# Binding the edge of an EthD domain

A phenylalanine on a beta strand lies at the centre of this site on the target, an EthD domain-containing protein from Pseudomonadota. All structures and binding effects described here are computed predictions, not measurements.

Target sequence: MIKVVWFLKRAEGLPLAEFREWWLGHAQDVLNSQQAHLSGYVVNIRADDDDSAPGATSDDCEWDGIAEQWFADRAAFEAAYSNPSSATRADTLAHTSRFSRLVVDETRLR

Starting minibinder, 63 residues: GIDADKIVKEAFEEQDFDVSKEDKKEVFKKVKEWVEKNEGKGVKLKDVFDKIKEELVDLVETP

The binder's loop at 16–18 runs along the target strand carrying that phenylalanine, F99. Its third helix meets a target helix around L93, and its tail, 58–63, reaches toward target W6. Every swap is in the binder, and each mutant is compared with its parent, the best design so far.

## Mutant 1

Q: Do D58E, E61A and P63A together sacrifice binding strength?

A: Yes, predicted strength falls sharply. In the parent's tail, D58 and E61 form salt bridges with target R89 and R101, while P63 nestles against target W6, L8, T92 and F99. The alanines remove a charge and a rigid ring, and glutamate lengthens the acid at 58. Any of these could contribute.

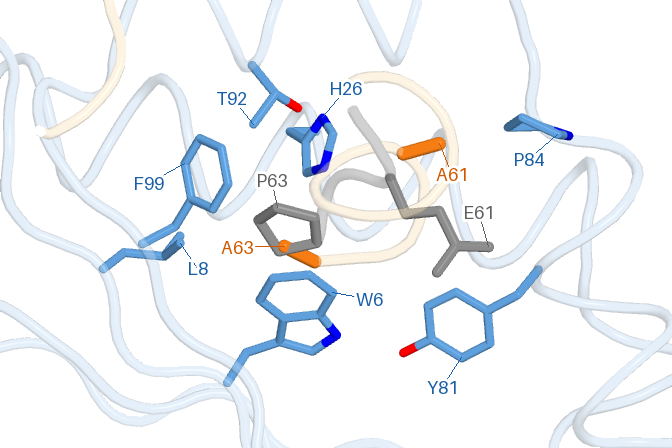
P63A and E61A near target W6, L8, Y81 and F99, with old side chains gray, new ones orange and target residues blue. These views use one predicted model apiece and draw its polar contacts as dashes; some don't hold up in repeat predictions, and the text doesn't count them.

## Mutant 2

Q: Is a mutant with F17M, F49M and E61V likely to gain or lose affinity?

A: It is predicted to lose affinity. Binder F17 lies against target L93 and residues 96–99, and F49, in the third helix, touches target E12. Flexible methionines may replace these rings poorly, and valine cannot keep the salt bridge to target R101. The effects cannot be separated.

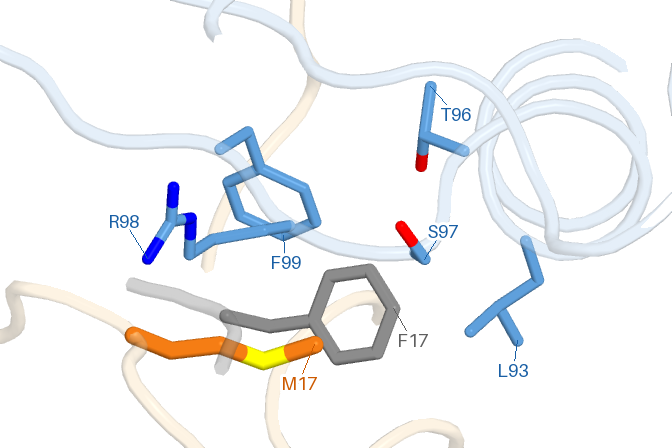
F17M beside target L93 and residues T96 through F99.

## Mutant 3

Q: What does F17D do to complex formation?

A: Complex formation is predicted to be strongly disfavoured. Aspartate puts a small, charged group where a ring meets target L93 and F99, probably costing nonpolar packing.

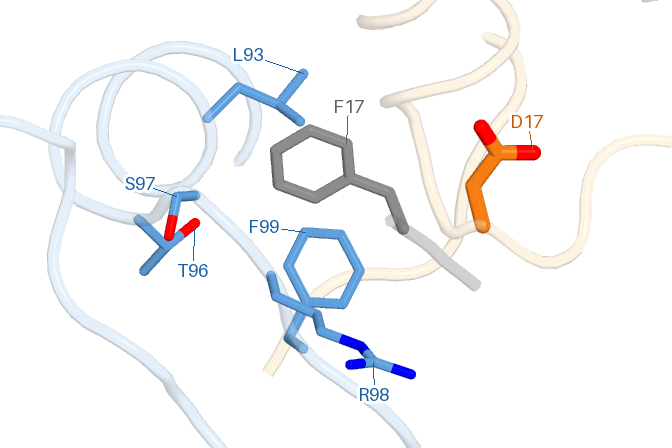
F17D beside target L93, T96 and F99.

## Mutant 4

Q: Is V60W harmful or helpful?

A: Harmful, by prediction. The tail's V60 fits against target R89 and F99, and its backbone hydrogen-bonds to that arginine. Tryptophan may be too bulky, though no reliable model of the mutant complex confirms this.

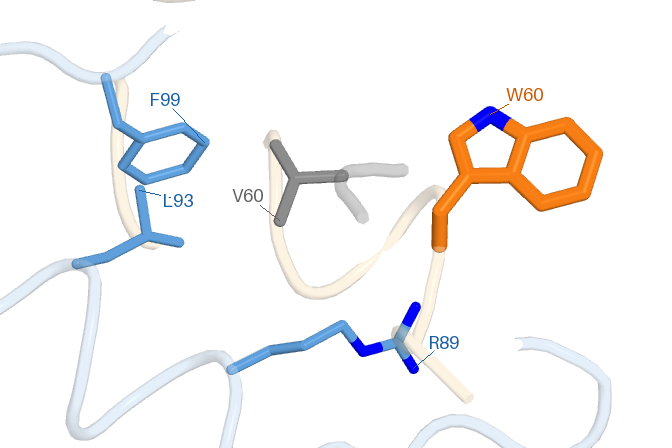
V60W laid onto the parent's pose, near target R89, L93 and F99.

## Mutant 5

Q: Does E13G sacrifice binding strength?

A: Yes, predicted strength drops. Binder E13 only grazes target R98, so contacts explain little. Glycine may loosen the first helix just ahead of the strand-binding loop.

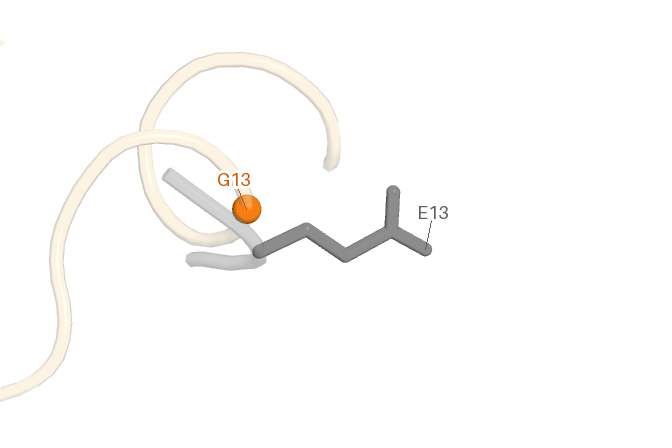
E13G, with no target residue near enough to draw.

## Mutant 6

Q: Are Q15N, D16N and L59K together likely to raise or lower affinity?

A: They are expected to lower it. Binder Q15 and L59, both in loops, hardly reach target S97 and R89, whereas D16 forms a salt bridge with target R98. Losing that bridge or placing lysine near target R89 could hurt, but no swap is isolated.

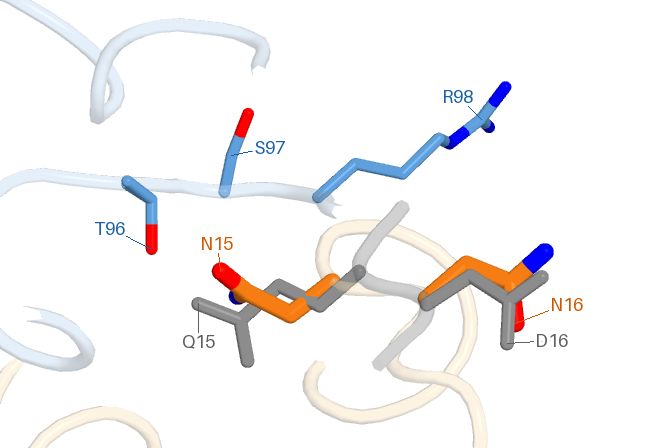
D16N and Q15N beside target T96, S97 and R98.

## Mutant 7

Q: How does D58Q affect complex formation?

A: The complex is predicted to be heavily disfavoured. Binder D58 hydrogen-bonds to target S86 and pairs with target R89. Glutamine is longer and neutral, so aspartate's reach, its charge or both probably matter.

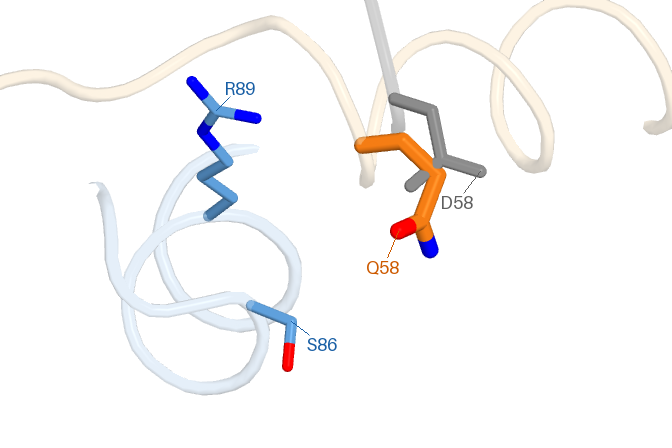
D58Q beside target S86 and R89.

## Mutant 8

Q: Is D18N harmful or helpful?

A: Helpful, as modelled, and this mutant becomes the parent. Asparagine keeps the loop's backbone pairing and packing with target F99, while trading contacts with target S100 and R101 for one with target W6. A neutral amide may suit these aromatic neighbours better than an acid. Nearby, binder Q15 and the backbone of E13 gain hydrogen bonds to target E12 and R98, respectively.

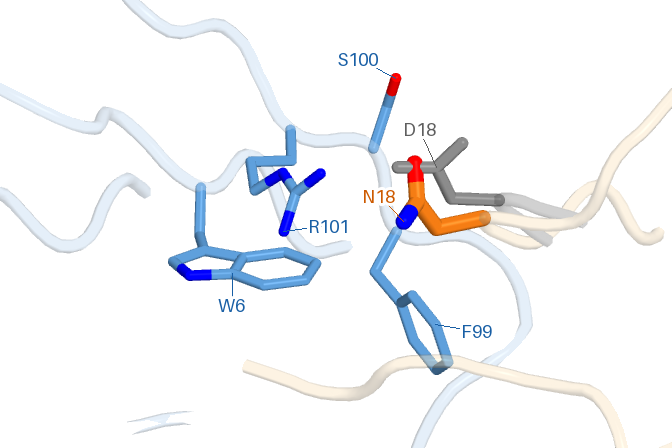
D18N among target W6, F99, S100 and R101.

## Mutant 9

Q: Does K53R sacrifice binding strength?

A: Yes, on this parent the predicted loss is large. From the third helix, K53 rests against target L93 and hydrogen-bonds to the backbone of target L93 and T96. Arginine keeps the charge, but its broader tip may not be accommodated in this setting. The contacts leave the cause open.

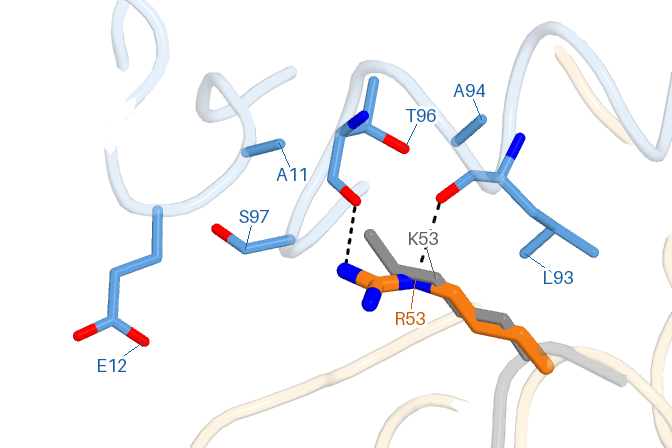
K53R near target E12, L93, A94 and T96.

## Mutant 10

Q: Is a mutant with Q15L, F49K and E61D likely to gain or lose affinity?

A: It is predicted to gain affinity, and all three swaps join the parent. Binder L15 gives up a hydrogen bond to target E12 and leans on target S97. Binder K49 turns simple contact with target E12 into a salt bridge. The shorter D61 keeps the tail's bridge to target R101 and now touches target W6 and Y81. Better charge matching and a closer fit may both help, but no single swap can be credited.

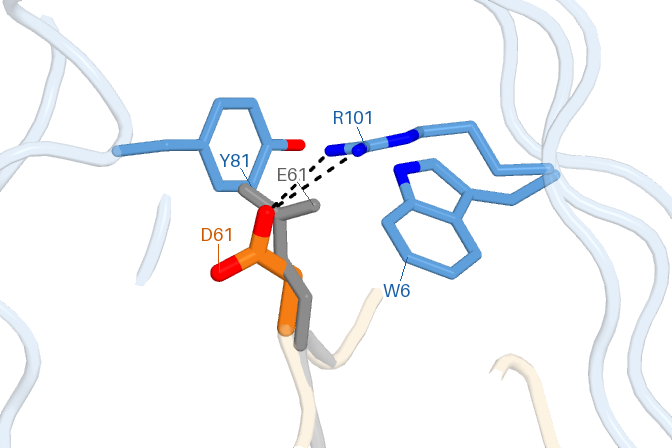
E61D among target W6, Y81 and R101.

## Mutant 11

Q: What does N18F do to complex formation?

A: It is predicted to leave complex formation about unchanged, so N18 stays. Phenylalanine preserves the backbone pairing with target F99 and spreads over target W6, S100 and R101, while binder D61 loses its packing against that arginine. These changes may offset each other.

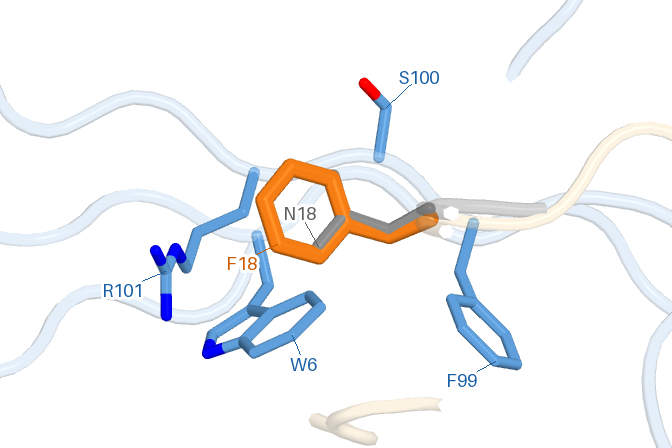
N18F among target W6, F99, S100 and R101.

## Mutant 12

Q: Is L56G harmful or helpful?

A: Very harmful, by prediction. Binder L56 makes a leucine-to-leucine contact with target L93. Glycine removes that nonpolar surface and may also destabilize the third helix.

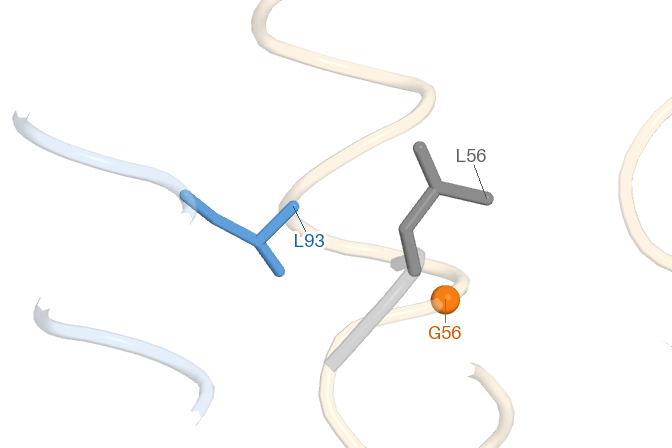
L56G opposite target L93.

## Mutant 13

Q: Do E13L, D58E and D61N together sacrifice binding strength?

A: Yes, computed strength falls steeply. Binder E13 has little contact to lose, but D58 hydrogen-bonds to target S86 and D61 pairs with target R101. Lengthening one acid and neutralizing the other could unseat the tail. Both mutants containing D58E fare badly, though neither isolates it.

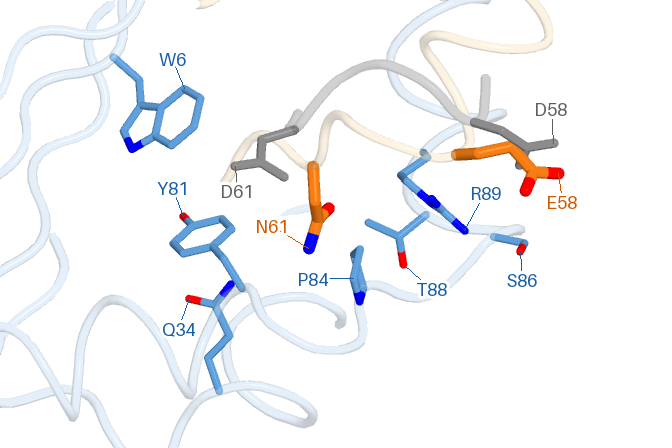
D61N and D58E near target W6, Y81, S86 and R89.

## Mutant 14

Q: On the current parent, is K53R likely to raise or lower affinity?

A: It is expected to raise affinity, and R53 is carried forward. Arginine keeps lysine's contacts with target L93 and T96, and binder V60 now also meets target L93. The parent differs from that of mutant 9 by Q15L, F49K and E61D, which may let arginine settle differently. The contacts do not reveal which swap matters.

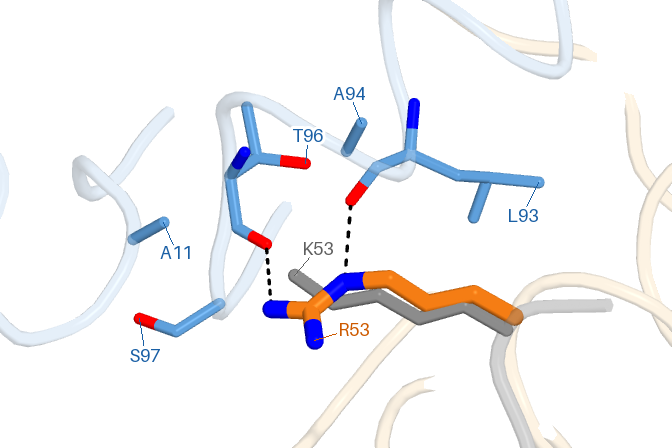
K53R near target A11, L93, T96 and S97.

## Mutant 15

Q: How does D16S affect complex formation?

A: Little change is predicted, and the parent keeps D16. Serine retains the backbone hydrogen bonds to target S97 and F99 and the contact with target R98. The starting salt bridge is already absent in this parent, which may explain why the charge seems dispensable.

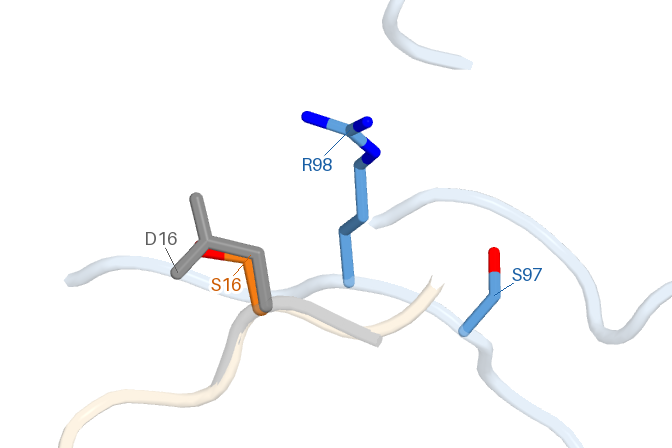
D16S beside target S97 and R98.

## Mutant 16

Q: Is F17K harmful or helpful?

A: Severely harmful, as modelled. Lysine removes the ring that meets target L93 and F99 and brings positive charge near target R98. Since aspartate also fares badly, the position probably needs nonpolar bulk rather than either charge.

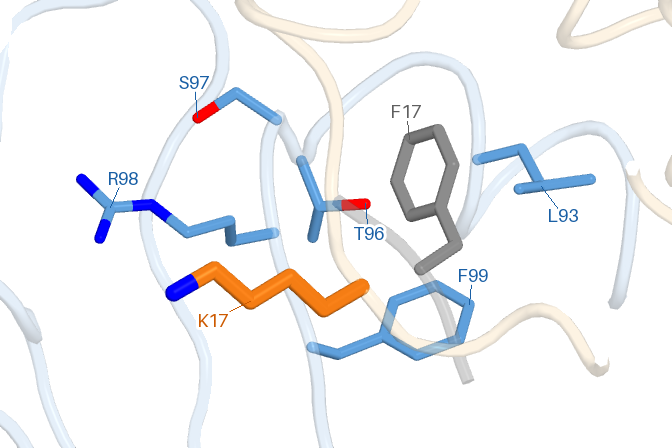
F17K laid onto the parent's pose, near target L93, R98 and F99.

## What the target wants

The best design is mutant 14, which carries Q15L, D18N, F49K, K53R and E61D and is predicted to bind far better than the start.

Final sequence: GIDADKIVKEAFEELDFNVSKEDKKEVFKKVKEWVEKNEGKGVKLKDVKDKIREELVDLVDTP

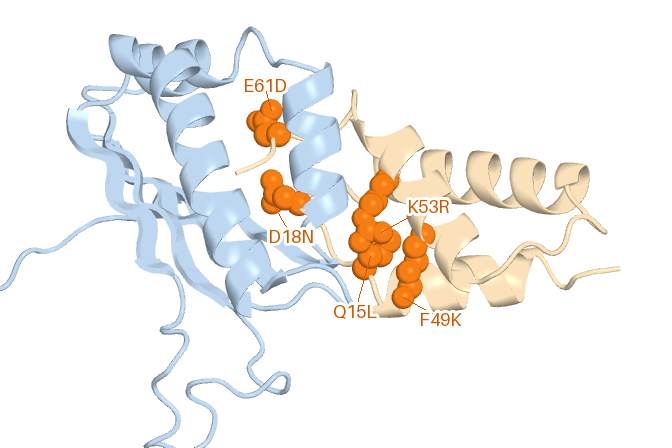
The final complex, with the target pale blue, the binder pale orange and side chains that differ from the start as orange spheres.

The predictions favour a binder whose backbone at 16 and 18 pairs with the target strand at S97 and F99. Side chains there have some freedom: aspartate or serine at 16, and uncharged asparagine or phenylalanine at 18. Binder F17, L56 and a compact V60 cover the nonpolar patch around target L93 and F99, with P63 reaching target W6 and L8.

Around that patch, the favoured residues are aspartate at 58, facing target S86, and the jointly introduced L15, K49 and D61, the last two complementing target E12 and R101. Position 53 suits a long hydrogen-bond donor, with arginine preferred only once that trio is present.

The predictions argue against charge at 17, glycine at helical positions 13 and 56, tryptophan at 60 and glutamine at 58. Less certainly, they discourage lengthening the acid at 58 or removing the one at 61.